A helical surface rich in alanine poses an awkward chemical problem: its methyl groups offer little to grip, while the polar and charged side chains around them are costly to bury without a partner. Such is this site on a putative pterin-4-alpha-carbinolamine dehydratase from Pseudomonadota, and the binder is a nanobody. All structures and outcomes here come from computation, and none from experiment.

Target sequence: MLELLSTDARAALAASGWAPTAGRDAIRKRYQFADFNAAFSFMTRVALKAELMNHHPEWSNSWNVVDITLSTHDANGLTSHDETLAHFIDKAARIAN

Starting nanobody: QVQLVESGGGVVQAGGSLRLSCAASGSTDNLDYMAWYRQAPGNVRRLVAAINVDDGQPNYEDSVRGRFTISRDNAENTVSLQMNSLKPEDTAIYYCNVHRWNDVLLRYKLSWGQGTQVTVSS

Structure prediction before any mutation:
């Protein structure tokens, strides 16, 4: 069973713009792109990484906006999988913009 | 290893201003973010403001948005926090922080300053 994230890891995620959610131990971030093509490209890159990690986001897309929530259901909270995927998502977003 | 030195704390009347500064030295080449956190007595340390080292984009905790401004001097690896319209609830120890992603360990690595006290009297 994976350990829940440390306070330091949570501090780093907060500084990167990931906000804690209400009601459960999860983090959320909203991304906005120039258009749908950029948003979908971003999501495609994230989807491939998520499948490689066997760790998938909860997300939605509307036009050029992507909302992403991360948590580890088996751990009922944030784990290193969430930390790693969050980092990848931020890098992918920078490339797509 | 990164070493951080904060300055600029003190006592100020409500409605006043202070400017905090933090100088980073050591292995500063690959930082991702520079940030300020604060901790009031009996509370957890929480983010106040952060700035992305690569693109300069800031983010702020909601209660300070519009009152505080984070900025970075690229040449000196110094991050500053301009605090205006201070309120008694802003009273806390303010900590400078930097972090980067470690590709080998697959985790964020952080360094913290010693902290500087800000006291806002009513």
């Amino acid at each position: 069973m994976l350990e829940l994230l440390s306070t330091d890891a949570r501090a780093a995620l907060a500084a990167s713009g990931w906000a804690p959610t209400a009601g459960r131990d999860a983090i959320r971030k909203r991304y906005q792109f120039a258009d749908f093509n950029a948003a979908f490209s971003f999501m495609t890159r994230v989807a491939l990484k998520a499948e490689l990690m066997n760790h998938h986001p909860e997300w939605s897309n509307s036009w050029n906006v992507v909302d992403i929530t991360l948590s580890t259901h088996d751990a009922n909270g944030l784990t290193s999988h969430d930390e790693t995927l969050a980092h990848f998502i931020d890098k992918a977003a920078r490339i797509a913009n | 290893q990164v070493q951080l030195v904060e300055s600029g704390g003190g006592v100020v009347q409500a409605g006043g201003s202070l400017r905090l500064s933090c100088a980073a030295s050591g292995s500063t080449d690959n930082l991702d973010y520079m940030a300020w956190y604060r901790q009031a007595p009996g509370n957890v340390r929480r983010l106040v403001a952060a700035i992305n080292v690569d693109d300069g984009q800031p983010n702020y905790e909601d209660s300070v948005r519009g009152r505080f401004t984070i900025s970075r001097d690229n040449a000196e690896n110094t991050v500053s926090l301009q605090m205006n319209s201070l309120k008694p609830e802003d009273t806390a120890i303010y900590y400078c922080n930097v972090h980067r992603w470690n590709d080998v360990l697959l985790r964020y690595k952080l360094s913290w300053g010693q902290g500087t006290q800000v006291t806002v009297s009513s």

Numbering runs sequentially along each chain, without an antibody scheme. At the start, the binder's Y33, Y37, L47, A50, N59 and H99 meet the target's helical stretch from A11 to S16. Binder L110 and W112 reach target D8, while W101 and Y108 extend to the helix bearing target E83. Each trial modifies the running best.

## Trial 1: position 52

N52H, in CDR2, outperforms the starting design in silico. The asparagine has no lasting contact with the target, whereas the histidine hydrogen-bonds to target R94 and rests against it. An imidazole can both accept a hydrogen bond and offer a flat face to arginine, which plausibly explains the gain. H52 is carried forward.

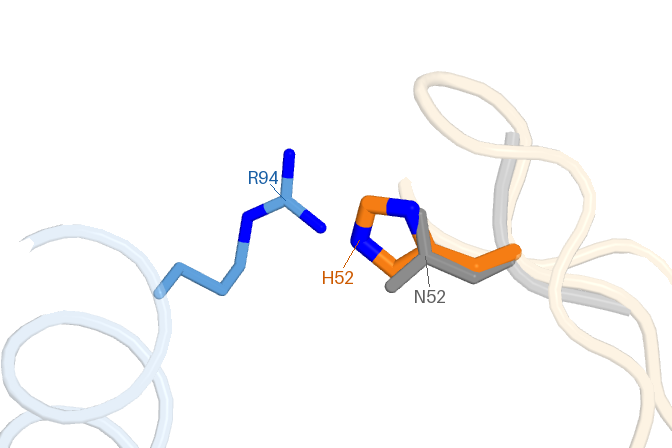
N52H beside target R94, with the old side chain in gray, the new one in orange and target residues in blue. These views use one predicted model apiece and draw its polar contacts as dashes; only those that persist from model to model count as bonds in the text.

## Trial 2: positions 107 and 110

Together, the CDR3 replacements R107K and L110P are far inferior by the score. Lysine, like arginine, only grazes target E83. Binder L110 covers target D8 and A12, but proline keeps only D8, and binder Y108 loses target L13. The lost packing makes proline the likelier cause, though the pair is not separated. Neither is kept.

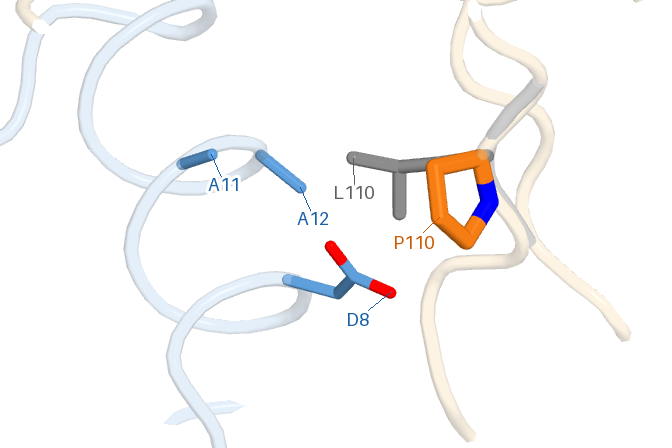
L110P with target D8, A11 and A12.

## Trial 3: positions 58 and 109

P58T in CDR2 and K109E in CDR3 jointly outperform the running best in silico. Neither position engages the target consistently, before or after, so the contacts do not explain the gain. Both replacements are carried forward.

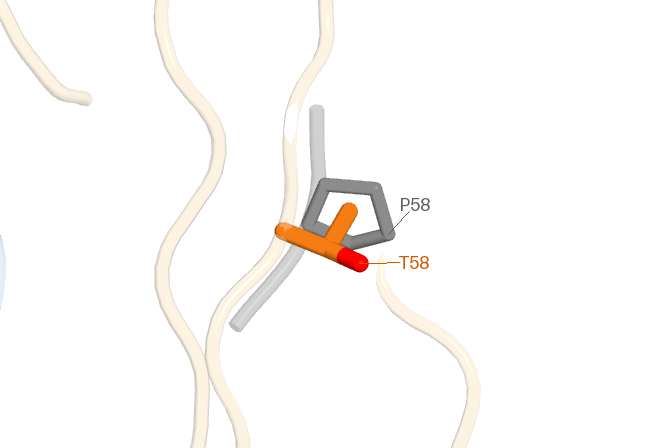
P58T, with no target residue near enough to draw.

## Trial 4: position 106

L106N, in CDR3, is about level with the running best by the score. Leucine and asparagine both merely brush target E83 and T84, suggesting that a greasy side chain contributes little at this edge. L106 stays.

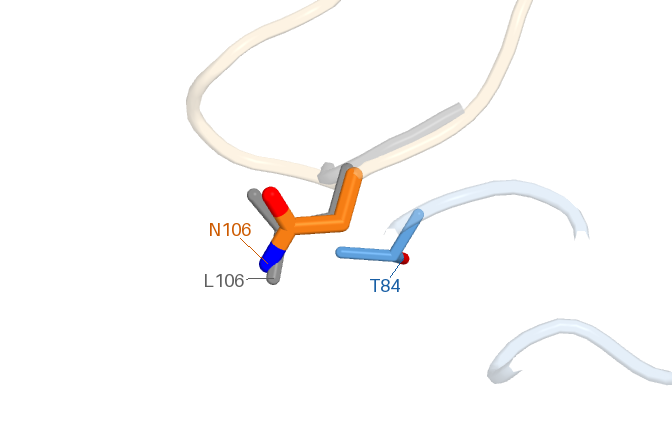
L106N near target T84.

## Trial 5: position 110

L110Y underperforms in silico by a wide margin. Like proline, tyrosine retains target D8 but gives up A12, and binder Y108 again loses target L13. A long, flat ring probably cannot settle against the helix as branched leucine does. L110 is retained.

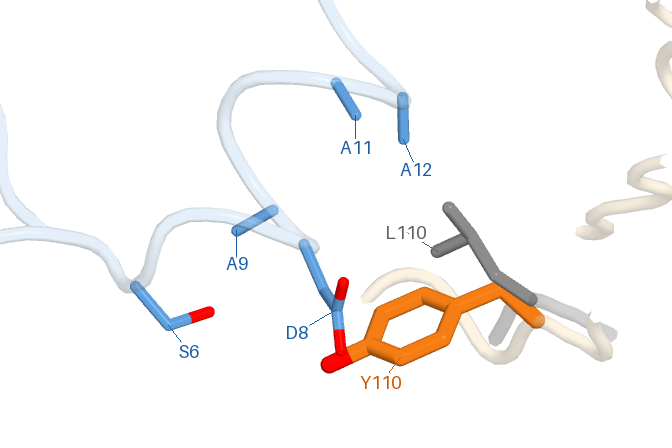
L110Y among target S6, D8, A9, A11 and A12.

## Trial 6: position 110

By the score, L110N is inferior to the running best. Asparagine stays against target D8 and adds a hydrogen bond to its backbone, yet also leaves A12. The new bond apparently does not repay the lost nonpolar contact, and the leucine remains.

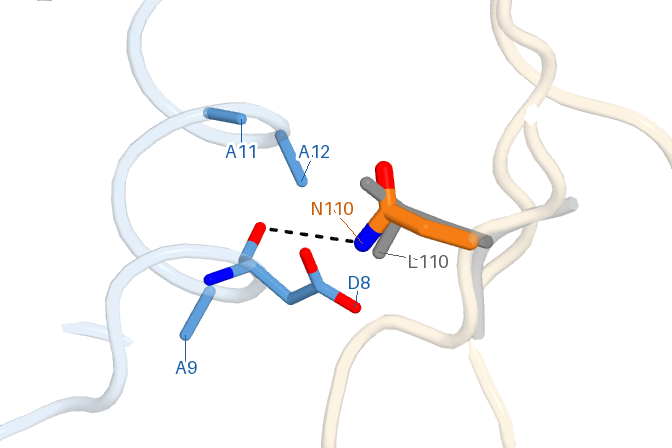
L110N with target D8, A9, A11 and A12.

## Trial 7: positions 35, 52 and 59

Combining A35V in CDR1 with H52D and N59T in CDR2 gives a design that is far inferior by the score. The model cannot place it reliably, so its new contacts are unknown. In the running best, binder A35 skims target A15, N59 hydrogen-bonds to the A15 backbone, and H52 holds target R94. Valine may crowd the helix, and the shorter residues may miss their partners, but no single cause is established. All are dropped.

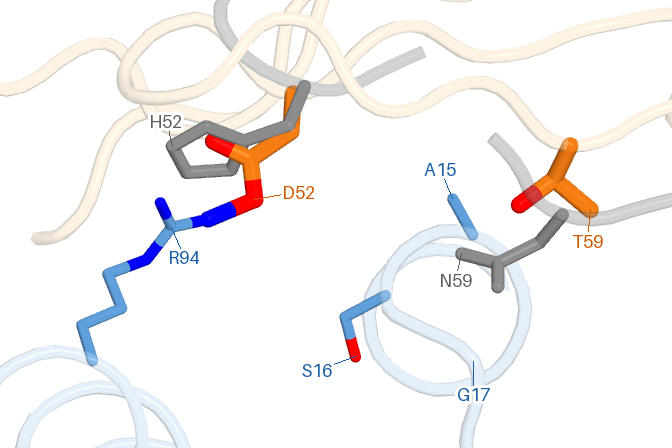
H52D and N59T with target A15, S16, G17 and R94.

## Trial 8: positions 52 and 108

H52S with Y108W, in CDR3, underperforms the running best in silico. Serine keeps a hydrogen bond to target R94 but lacks the ring's packing. Binder Y108 lies against target A12, L13, E83 and H87 and bonds to E83 through its own backbone; tryptophan preserves all of this except L13.

Elsewhere, binder N59 shifts its backbone partner from target A15 to A14, and binder W101 gains a hydrogen bond to target H87. Either replacement could account for the decline, and neither is adopted.

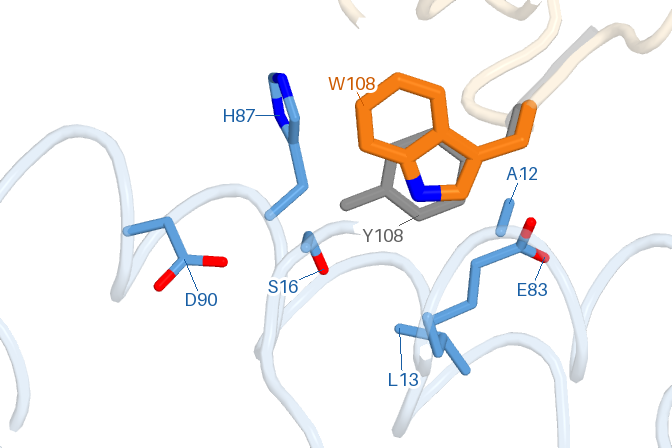
Y108W with target A12, L13, S16, E83, H87 and D90.

## Trial 9: positions 33, 59 and 108

Y33L in CDR1, N59D and Y108F together underperform heavily in silico, and no dependable binding arrangement emerges. They remove the ring over target A15 and S16, the amide that bonds to the A15 backbone, and the hydroxyl of binder Y108. Aspartate normally cannot donate a hydrogen bond to a carbonyl, so it is one suspect, but the effects cannot be separated. The running best stands.

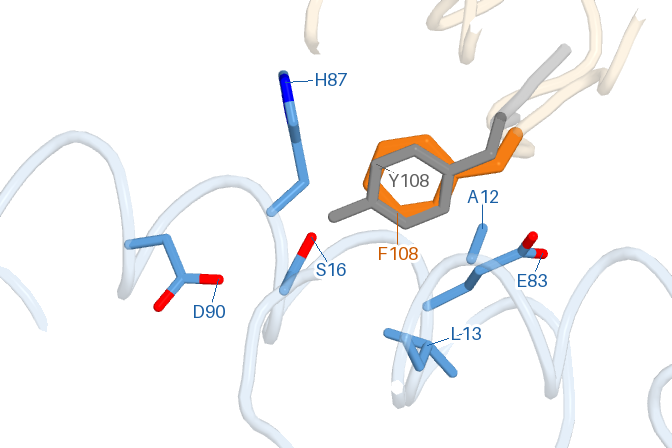
Y108F with target A12, L13, S16, E83, H87 and D90.

## Trial 10: position 108

Y108R alone is inferior by the score. Arginine preserves the A12 contact and the backbone hydrogen bond to target E83, and adds a hydrogen bond to target H87. However, it gives up tyrosine's packing against L13, E83 and H87. This spot seems to favor a broad ring over a flexible, charged chain, and Y108 is kept.

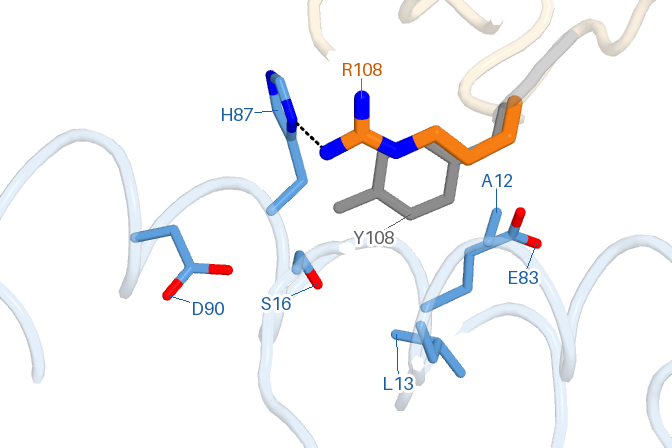
Y108R with target A12, L13, S16, E83, H87 and D90.

## Trial 11: positions 33, 52 and 99

With Y33W, H52F and the CDR3 replacement H99F, the design is far inferior by the score, and its placement is too uncertain for contacts to be read. Phenylalanine cannot reproduce binder H52's hydrogen bond to target R94. Larger rings at 33, over target A15 and S16, and at 99, against target A12, might also crowd each other. These are conjectures, and the set is discarded.

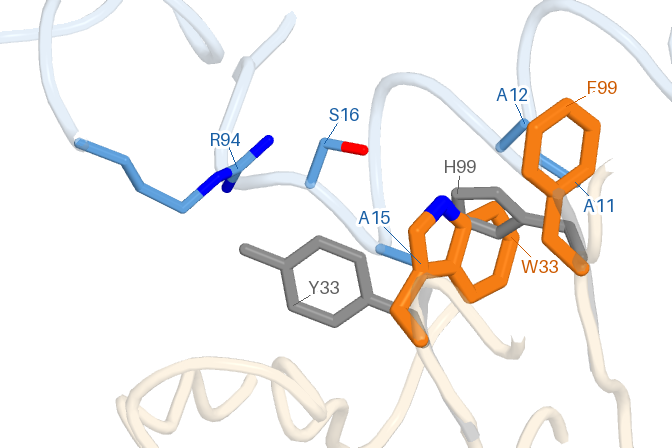
Y33W and H99F, with the variant overlaid on the earlier design's pose, beside target A11, A12, A15, S16 and R94.

## Trial 12: position 33

On its own, Y33L greatly underperforms in silico. Leucine still meets target A15 and S16, but the surrounding interface changes. Binder Y37 loses both its packing and its hydrogen bond at target A11, and binder L47 leaves target A14. Meanwhile, binder D32 and D54 form salt bridges with target R94 and K91 respectively, and H52 reaches target S16.

The smaller side chain may let the nanobody tilt, trading framework contacts for charge pairs that do not compensate. Y33 stays.

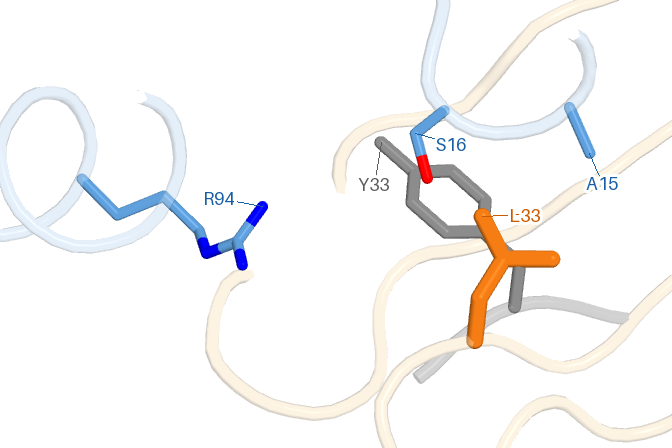
Y33L with target A15, S16 and R94.

## Trial 13: positions 106 and 110

The pair L106P and L110D is far inferior by the score, with no trustworthy model of the complex. Aspartate would put a negative charge beside target D8, where leucine supplies nonpolar cover for D8 and A12. Proline at the peripheral position 106 could also distort CDR3. Neither is retained.

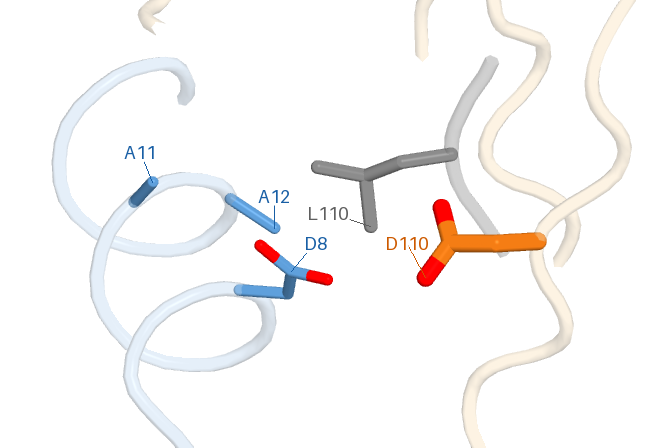
L110D with target D8, A11 and A12.

## Trial 14: positions 33, 57 and 99

Y33W, Q57E in CDR2 and H99N together outperform the running best in silico. Tryptophan covers target A15 and S16, as tyrosine does. Glutamate forms a salt bridge with target R94, where glutamine has no regular partner. Asparagine at 99 trades histidine's packing against target A12 for glancing contact with A12 and A15, and binder Y108 loses target L13.

The salt bridge is an appealing explanation, and the smaller residue at 99 may make room for W33, which fares poorly alongside F52 and F99 in trial 11. No replacement can be credited individually, and all three are carried forward.

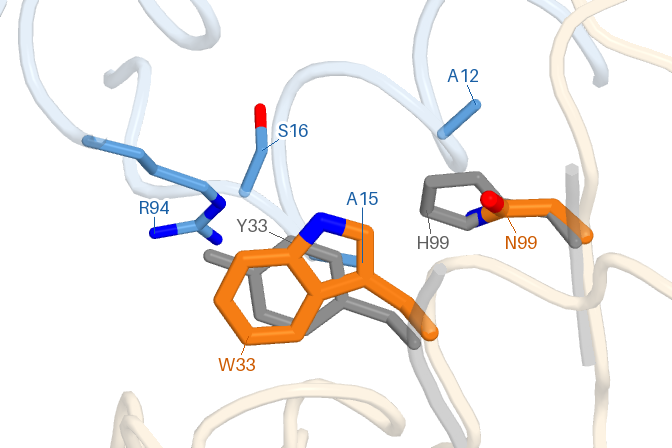
Y33W and H99N with target A12, A15, S16 and R94.

## Trial 15: positions 57, 106 and 107

E57R, L106F and R107K underperform sharply in silico as a group. Reversing the charge at 57 removes its salt bridge to target R94, which also loses its hydrogen bond with binder H52 and a salt bridge with binder D55. Positions 106 and 107 stay marginal near target E83, and binder Y108 regains target L13. Repulsion between the arginines is the most plausible cause, though it is not isolated. The running best is unchanged.

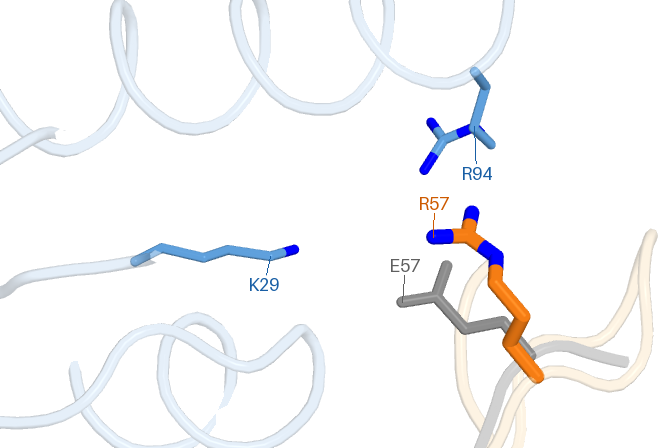
E57R with target K29 and R94.

## Trial 16: positions 52, 106 and 110

H52L, L106G and L110Y yield a design far inferior by the score, which the model cannot seat with any certainty. Leucine at 52 cannot hydrogen-bond to target R94, glycine may loosen CDR3, and tyrosine at 110 is already costly alone, where it forfeits target A12. None is kept.

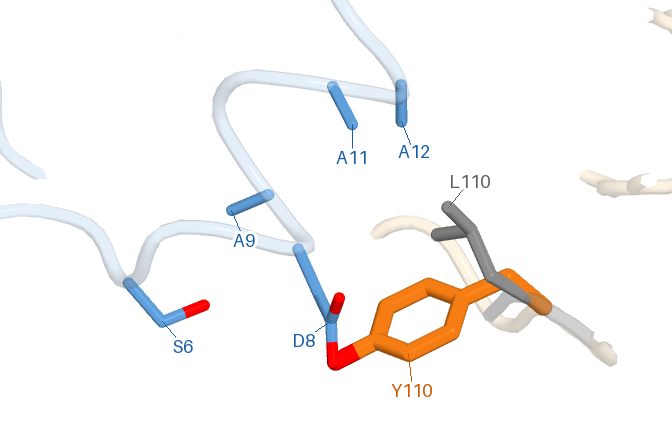
L110Y among target S6, D8, A9, A11 and A12.

## The resulting design

The overall best comes from trial 14 and carries Y33W, N52H, Q57E, P58T, H99N and K109E. It is far superior to the start by the score, and its interface is predicted with confidence.

Final nanobody: QVQLVESGGGVVQAGGSLRLSCAASGSTDNLDWMAWYRQAPGNVRRLVAAIHVDDGETNYEDSVRGRFTISRDNAENTVSLQMNSLKPEDTAIYYCNVNRWNDVLLRYELSWGQGTQVTVSS

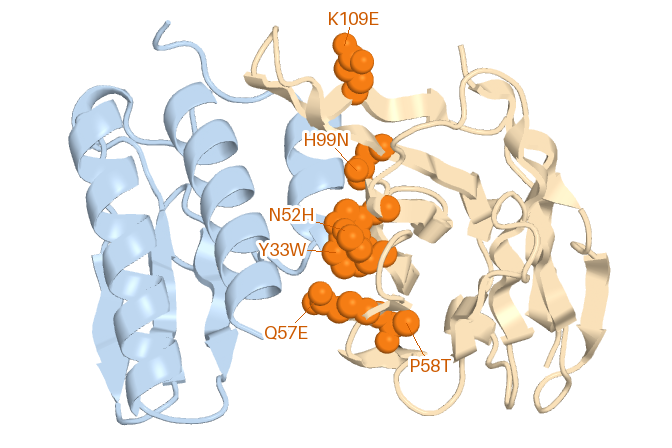
The final complex, with the target in pale blue, the binder in pale orange and side chains that differ from the start as orange spheres.

## What this target wants

The predictions favor close cover of the alanine-rich helix. At binder 110, that means leucine spanning target D8 and A12; tyrosine loses A12, as does asparagine despite an added hydrogen bond. Binder 33 favors an aromatic ring over target A15 and S16, with tryptophan succeeding in the company of E57 and N99. Binder Y37, L47, A50, N59 and W112 complete this face, with Y37 and N59 bonding to the target's backbone, although none is varied alone.

On the other helix, the models keep binder W101 against target E83, T84 and H87, and favor tyrosine at 108. Its contact with target L13 appears dispensable. Target R94 is best served by histidine at binder 52, which both packs and hydrogen-bonds, with the acidic D55 and E57 alongside. Position 106 tolerates asparagine, and T58 and E109 help as a pair for reasons the contacts do not reveal.

The predictions argue against leucine at 33, arginine at 108, giving up leucine at 110 and, less directly, positive charge facing R94. Added polar bonds look worthwhile here when the packing around them survives.